Mutational analysis of a minibinder against IS66 TnpB

The target was the bacterial IS66 family insertion sequence element accessory protein TnpB.

Target sequence: MRRLPATVYVAMKPVNLHLSFDRLAGIVRSELRGDPRGEAAFVFHNRRGTHLKILWFDGSGYCIFYKRLDRGMYRIPLAIPAGATRVSVSSRELELLLEGIDRRTLRAARRSVRSSRIRSVGRSSKK

Starting binder sequence: QDYPQPEIFPSNDPNKFYIVLIRRDRDGGYRVDIVLYDKRTGRATLVSRLYVPADEPLYGPVKRVIRELEQ

Modelled complex:
């Protein structure tokens, strides 16, 4: 059974996920202003949004959870404009993040915005 | 590339989740559409729309609106 710390942060900037334990811990210290040996887990993603690592310390060592999506992309929380380097997420938000979102789902969402046109008067500009 | 990507947020209904679509206006602010997606049917419905000025954190206002929708 995997046991993550209750506090989970998502790093806002993508990282090279070839980096391992010590290198990711270094990023936590230098870029996220966190303690990689502390009581929080840190989520990293690659630029394409297809790969994700979660780093935490369990008291005896660093742990990594590593996942690659077969389809779709991870959707990372946004921190605009405060310059935030990390965002905390709940366990429900993390579960949803780990599922990712595929293009079909995103297309349906965008279609609903155009069709709905809450401010539009009888016109849809999208096919 | 610090411009927003779509965000997802949980719903109290485990079969649904929110998709947050964010577009930057030319005036520097953000136009945000909150869509409720039903995983069982594939139906997506626009449920809220808001504007966030460029100098405000985006995540907080969005989470507050979603919390209100869930009440």
């Amino acid at each position: 059974m995997r046991r993550l710390p209750a506090t989970v942060y998502v790093a806002m900037k993508p990282v090279n996920l070839h980096l391992s334990f010590d290198r990711l811990a270094g990023i936590v210290r230098s870029e996220l202003r966190g303690d990689p040996r502390g009581e929080a887990a840190f989520v990293f993603h690659n630029r394409r949004g297809t790969h994700l690592k979660i780093l935490w310390f369990d008291g005896s060592g660093y742990c990594i959870f590593y996942k690659r999506l077969d389809r779709g992309m991870y959707r990372i929380p946004l921190a605009i404009p405060a310059g935030a380097t990390r965002v905390s997420v709940s366990s429900r938000e993390l579960e949803l993040l780990l599922e990712g979102i595929d293009r079909r789902t995103l297309r349906a969402a965008r279609r609903s915005v155009r069709s709905s046109r809450i401010r539009s008067v009888g016109r849809s500009s999208k096919k | 590339q610090d411009y927003p990507q779509p965000e997802i947020f949980p719903s109290n209904d485990p079969n649904k989740f929110y998709i947050v679509l964010i577009r930057r206006d030319r005036d520097g602010g953000y136009r945000v559409d909150i869509v409720l997606y039903d995983k069982r049917t594939g139906r997506a419905t626009l449920v809220s729309r808001l504007y966030v000025p460029a100098d405000e954190p985006l995540y907080g206002p969005v989470k507050r609106v979603i919390r209100e929708l869930e009440q």

All target-binder structures were modeled, and the binding outcomes drawn from them were predictions rather than measurements.

The first variant changed the binder from E to G at position 7, D to S at 55 and L to K at 58. E7 had touched target P77 and hydrogen bonded to the L78 backbone, while L58 had lain against target L78 and I80, sharing a backbone hydrogen bond with I80. The variant came out ahead in the prediction and became the working design. G7 and K58 only grazed the target, but the binder shifted, bringing its I8 against target R75 and its F17 against target I101. This repositioning may have outweighed the lost contacts.

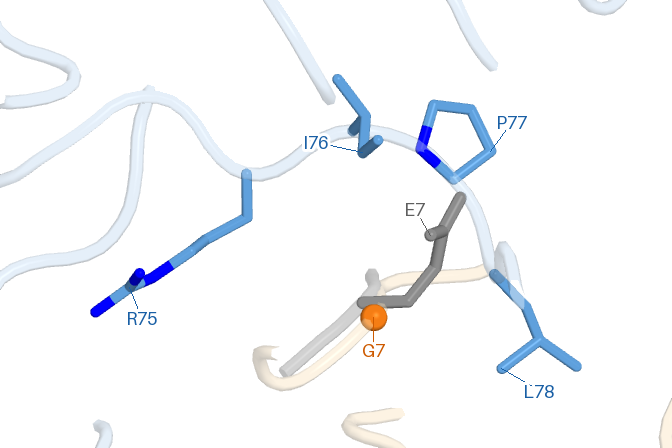
E to G at position 7 near target R75 to L78, with the old side chain gray, the new orange and target residues blue. Dashes in these pictures mark polar contacts in a single prediction; the text goes by what most predictions agree on, which may be fewer bonds.

The next mutations were F to N at position 17, A to I at 44, L to G at 46 and G to N at 60. F17 had contacted target L96 and I101, A44 target A108, and L46 target V113, S116 and I118. By the model, this variant was far less likely to bind. It could not be placed reliably, plausibly because two large hydrophobic side chains had been removed from the interface.

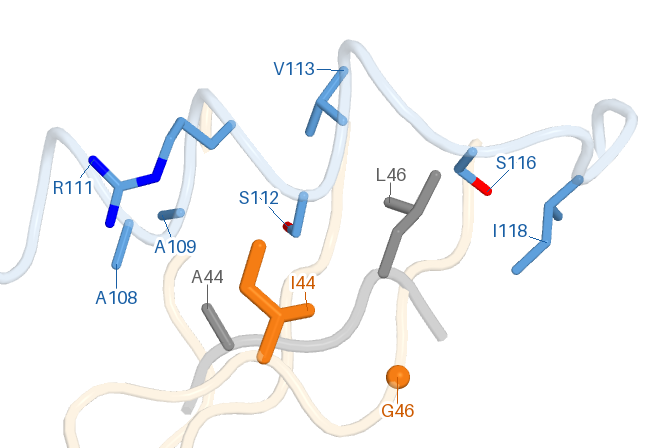
A to I at position 44 and L to G at 46, overlaid on the earlier pose near target A108, V113 and S116.

Another variant combined Q to Y at position 5, L to A at 21, L to Q at 50 and E to H at 56. Q5 had hydrogen bonded to target R75, and L21 had rested on target A109 and R110. A weaker binder was expected. Y5 leaned on R75 without the hydrogen bond, and A21 made no lasting contact, probably being too short to reach the target helix.

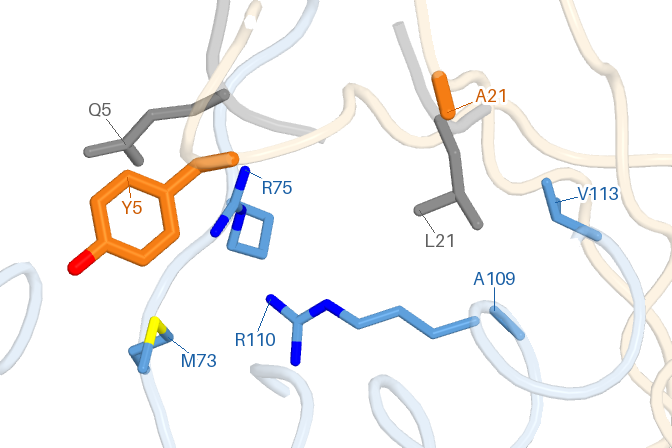
Q to Y at position 5 and L to A at 21, with target R75, A109 and R110.

F to W at position 9 was tested with I to N at 22, A to I at 44 and V to T at 52. F9 had skimmed the target, I22 had touched target L78 and I80, and A44 target A108. The prediction put this variant behind. In a shifted pose, W9 reached target A79 and I44 added target A109 and S112, but polar N22 left the hydrophobic loop residues, perhaps the greater cost.

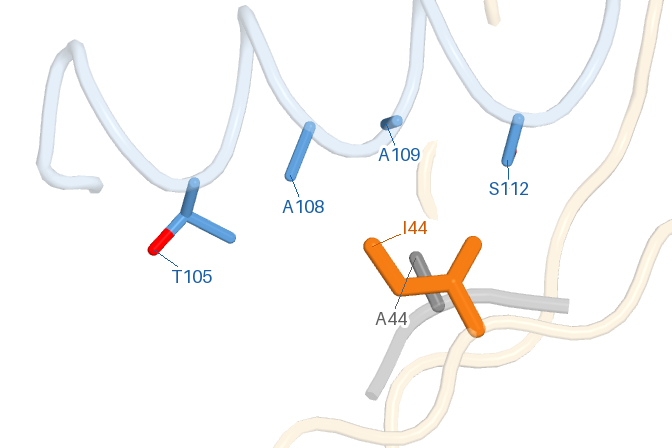
A to I at position 44, with target T105, A108, A109 and S112.

The fifth variant carried I to Q at position 19, Y to H at 37 and L to W at 50. I19 had sat against target A109 and Y37 against target T105, while L50 had no regular partner. It came out far behind in the prediction. No dependable pose emerged, although placing a polar amide against the methyl group of A109 was a possible cause.

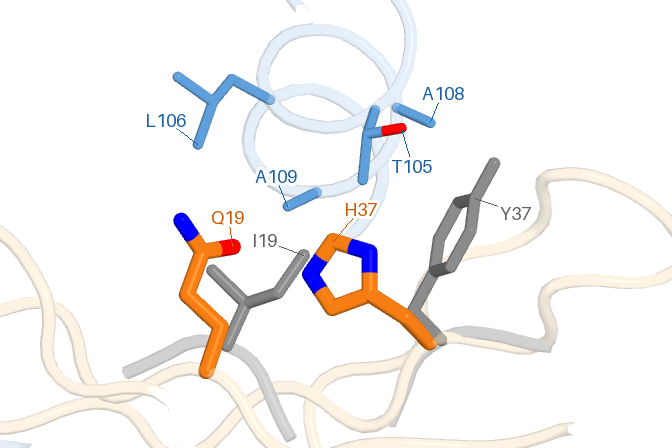
I to Q at position 19 and Y to H at 37, overlaid on the earlier pose near target T105 and A109.

Next came G to P at position 7, F to L at 17, L to M at 46 and P to N at 53. G7 had brushed target I76 and L78, F17 had spanned target L96 and I101, and L46 had met target V113, S116 and I118. The model made binding less likely. M46 preserved its predecessor's contacts, but L17 reached only L96, suggesting that the larger ring suited this patch better.

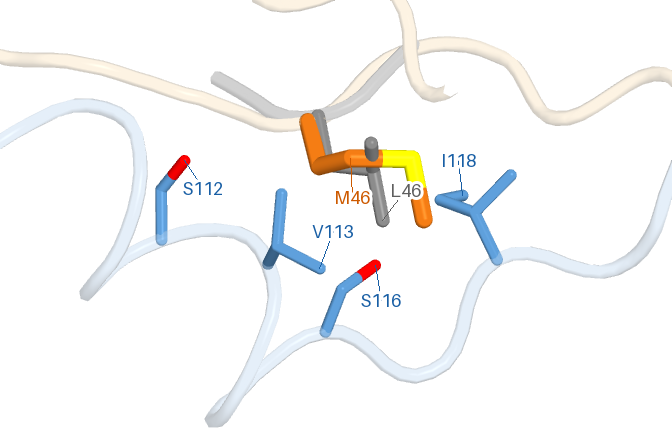
L to M at position 46, with target S112, V113, S116 and I118.

D to E at position 13, G to N at 42 and R to K at 64 followed. D13 and G42 had lightly touched target R92 and A108, respectively. The variant came out about level in the prediction and was not adopted. The pose moved and N42 met target R104, while contacts with target L78 and A79 were lost elsewhere, possibly offsetting the gain.

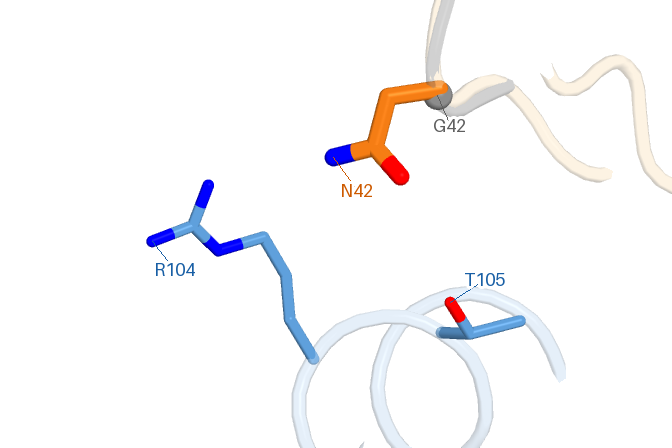
G to N at position 42, with target R104 and T105.

The eighth variant introduced I to W at position 8, F to H at 17 and I to F at 19. I8 had contacted target R75 and, together with F17, target L96 and I101, while I19 had met target A109. It was expected to be a much weaker binder. W8 and F19 found new partners, but W8 lost R75 and H17 lost I101. The bulky rings may have crowded this hydrophobic cluster, and histidine was perhaps too polar for it.

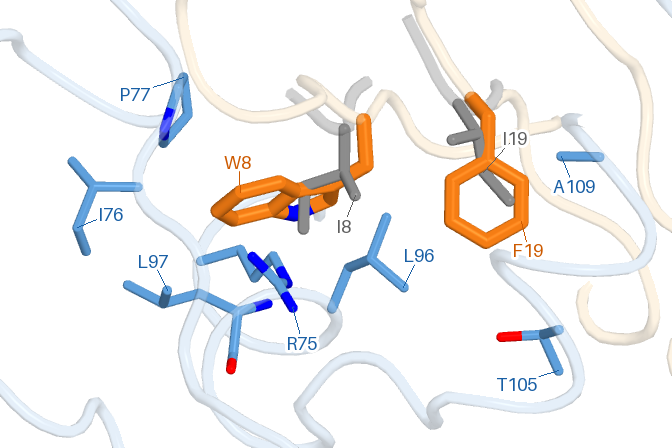
I to W at position 8 and I to F at 19, with target R75, L96, T105 and A109.

The next set was L to H at position 46, S to D at 55, K to L at 58 and Y to R at 59. L46 had touched target V113, S116 and I118, K58 had grazed target I80 and A82, and Y59 had lain on target A79 and I80. More likely to bind by the model, this variant became the working design. R59 contacted target V87, hydrogen bonded to the S88 backbone and formed a salt bridge with E93. H46 added a hydrogen bond to target S116, and L58 recovered its backbone bond with target I80. These polar pairings probably helped, though their contributions could not be separated.

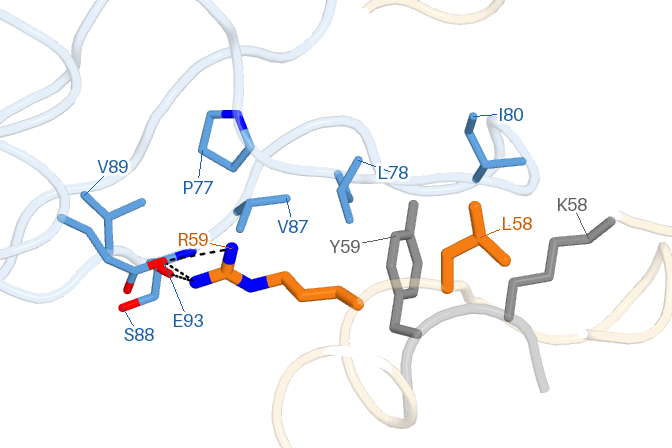
Y to R at position 59 and K to L at 58, with target I80, V87, S88 and E93.

P to R at position 6 was then combined with F to H at 9, P to E at 10 and A to E at 54. P6 had rested on target L106, and P10 on target R92, E93 and L96, while the others made glancing contacts. The prediction placed the variant far behind. The binder shifted, and of the new residues only R6 even brushed the target. Lost proline packing and repulsion between E10 and target E93 were plausible reasons.

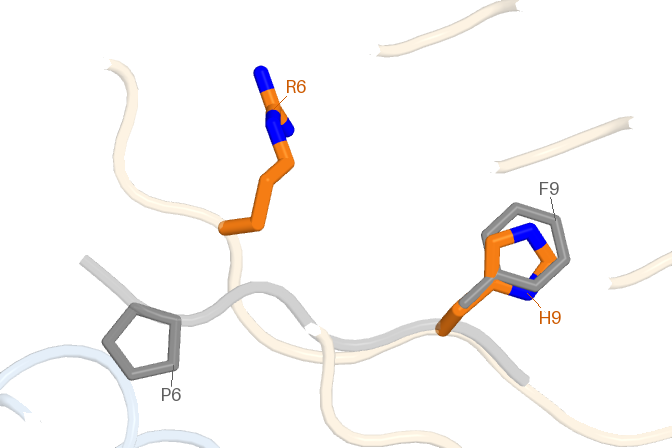
P to R at position 6 and F to H at 9, with the old binder overlaid on the new pose.

The eleventh variant had Y to E at position 30, T to Y at 45, Y to Q at 51 and E to F at 56. Y30 had touched target I80 and Y51 target S120, with only faint contacts from the others. Much weaker binding was expected. Both tyrosine contacts vanished, the pose moved, and binder L58 lost its backbone bond to I80. A charged glutamate was probably a poor neighbor for that hydrophobic residue.

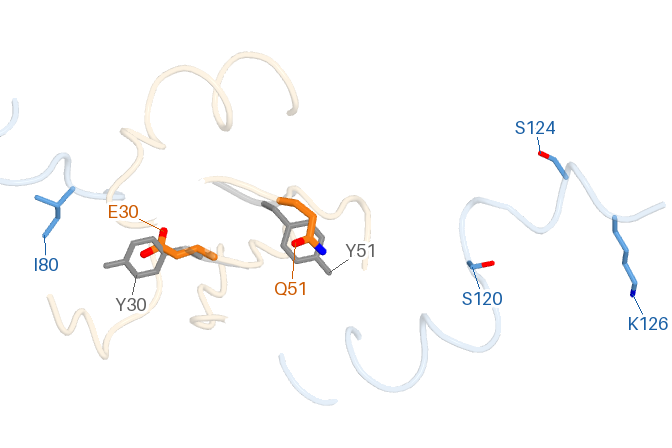
Y to Q at position 51 and Y to E at 30, with target I80 and S120.

K to L at position 39 was accompanied by E to L at 56 and P to K at 61. K39 had formed a salt bridge with target E99, and E56 had skimmed target I80 and P81. The model found this variant far less likely to bind. Its placement was too uncertain for contacts to explain the result, although leucine could not have kept the salt bridge.

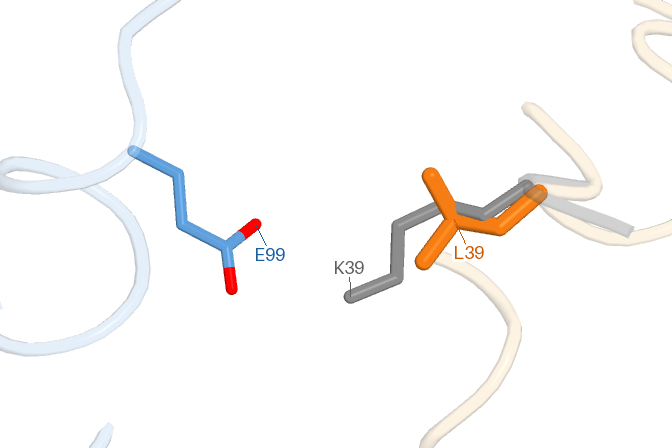
K to L at position 39, overlaid on the earlier pose beside target E99.

The following variant changed P to M at position 4, G to Q at 7, I to L at 8 and R to E at 49. P4 had touched target I80, G7 had grazed target L78, I8 had met target R75, L96 and I101, and R49 target S120. It was expected to be a stronger binder and became the working design. L8 kept the same partners, M4 moved onto L78, and E49 lost contact. Binder Y3, Q5 and P6 gained contacts with target R110, L78 and R75, respectively, suggesting a better seated N-terminal segment.

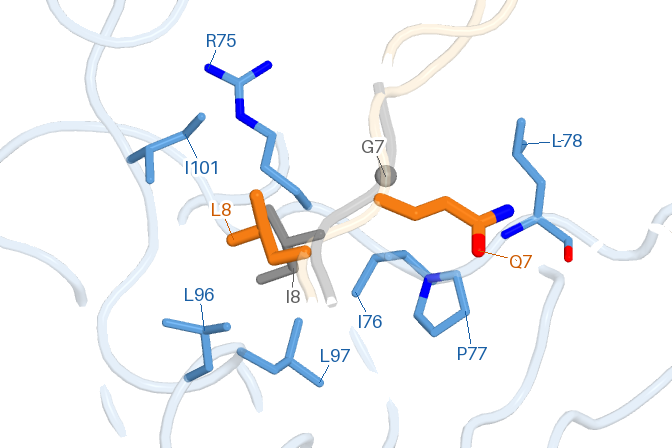
I to L at position 8 and G to Q at 7, with target R75, L78, L96 and I101.

L to T at position 8 was tested alongside V to M at 35, Y to F at 37 and K to A at 63. L8 had contacted target R75, L96 and I101, V35 target A109, and Y37 target T105, while K63 had paired with target E93. This combination fell far behind in the prediction. Although M35 reached further and F37 retained T105, T8 lost R75 and A63 lost the salt bridge. Either loss, or threonine's polarity, could have been responsible.

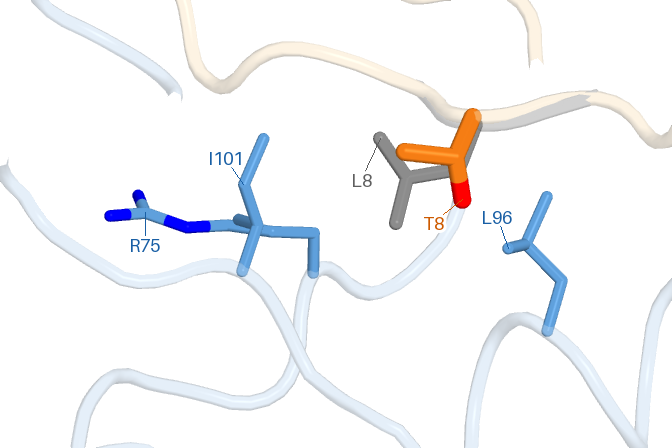
L to T at position 8, with target R75, L96 and I101.

The fifteenth variant comprised Q to I at position 5, P to M at 6, S to D at 11 and R to E at 23. Q5 had touched target R75 and L78, and P6 target R75 and L106. The S11 backbone had bonded to target R92, and R23 had sat near the similarly charged target R117. Binding was less likely, by the model. D11 kept the bond and E23 formed a salt bridge with R117, but I5 and M6 scarcely reached the target, which apparently mattered more.

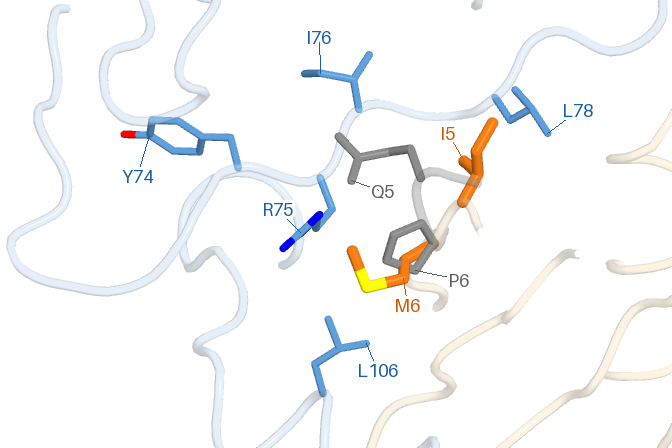
Q to I at position 5 and P to M at 6, with target R75, L78 and L106.

I to T at position 19 came with D to I at 33, K to R at 39 and A to M at 54. I19 had met target A109 and D33 target V113, while K39 and A54 had brushed target E99 and P81. A far weaker binder was expected. T19 and I33 kept their partners and R39 formed a salt bridge with E99, so these contacts explained little. Polarity at position 19, or contacts lost elsewhere with target L78, E93 and V113, may have contributed.

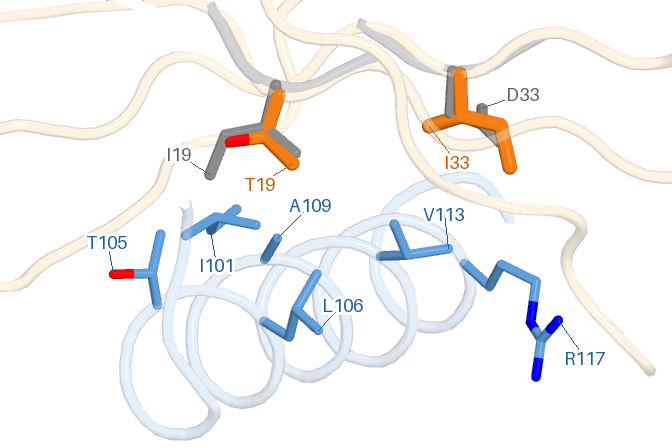
I to T at position 19 and D to I at 33, with target I101, A109 and V113.

L to I at position 8, H to L at 46 and R to Y at 59 restored starting residues. L8 had touched target R75, L96 and I101, H46 target V113 and S116, and R59 target V87, S88 and E93. The variant came out behind in the prediction. I8 lost I101, L46 lost the S116 hydrogen bond, and Y59 turned to target L78, consistent with a benefit from the polar interactions of H46 and R59.

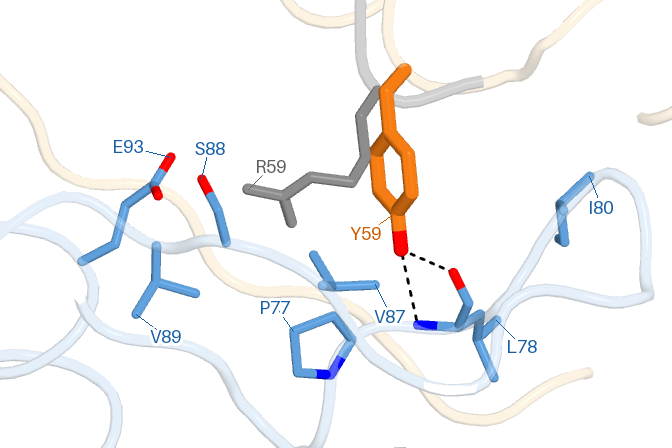
R to Y at position 59, with target L78, V87, S88 and E93.

The thirteenth variant was the best overall and came out far ahead of the starting design in the prediction, with a confidently modeled interface. It differed from the start in carrying M4, Q7, L8, H46, E49 and R59.

Final binder sequence: QDYMQPQLFPSNDPNKFYIVLIRRDRDGGYRVDIVLYDKRTGRATHVSELYVPADEPLRGPVKRVIRELEQ

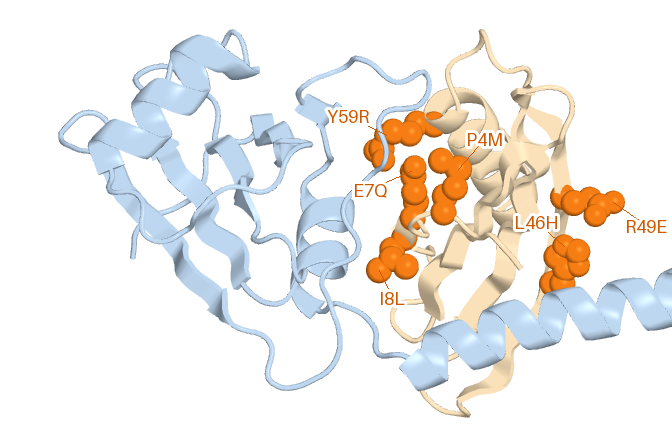
The final complex, with the target pale blue, the binder pale orange and side chains that differ from the start as orange spheres.

Because mutations were always grouped, preferences at individual positions remained inferences. The predictions favored a hydrophobic binder surface, with leucine or isoleucine at position 8 and phenylalanine at 17 against target L96 and I101, and aliphatic I19 and L21 against target A109. Along the target's R75 to I80 loop, they favored binder M4, Q5 and P6, together with Y30 and the backbone bond from L58. Around this surface, they favored complementary polar groups: binder R59 and K63 toward target E93, H46 toward target S116, and possibly a positive charge at 39 near target E99. They disfavored variants that put polar or oversized side chains at binder positions 8, 17 and 19, shortened 21, 46 or 63, or replaced the prolines at 6 and 10.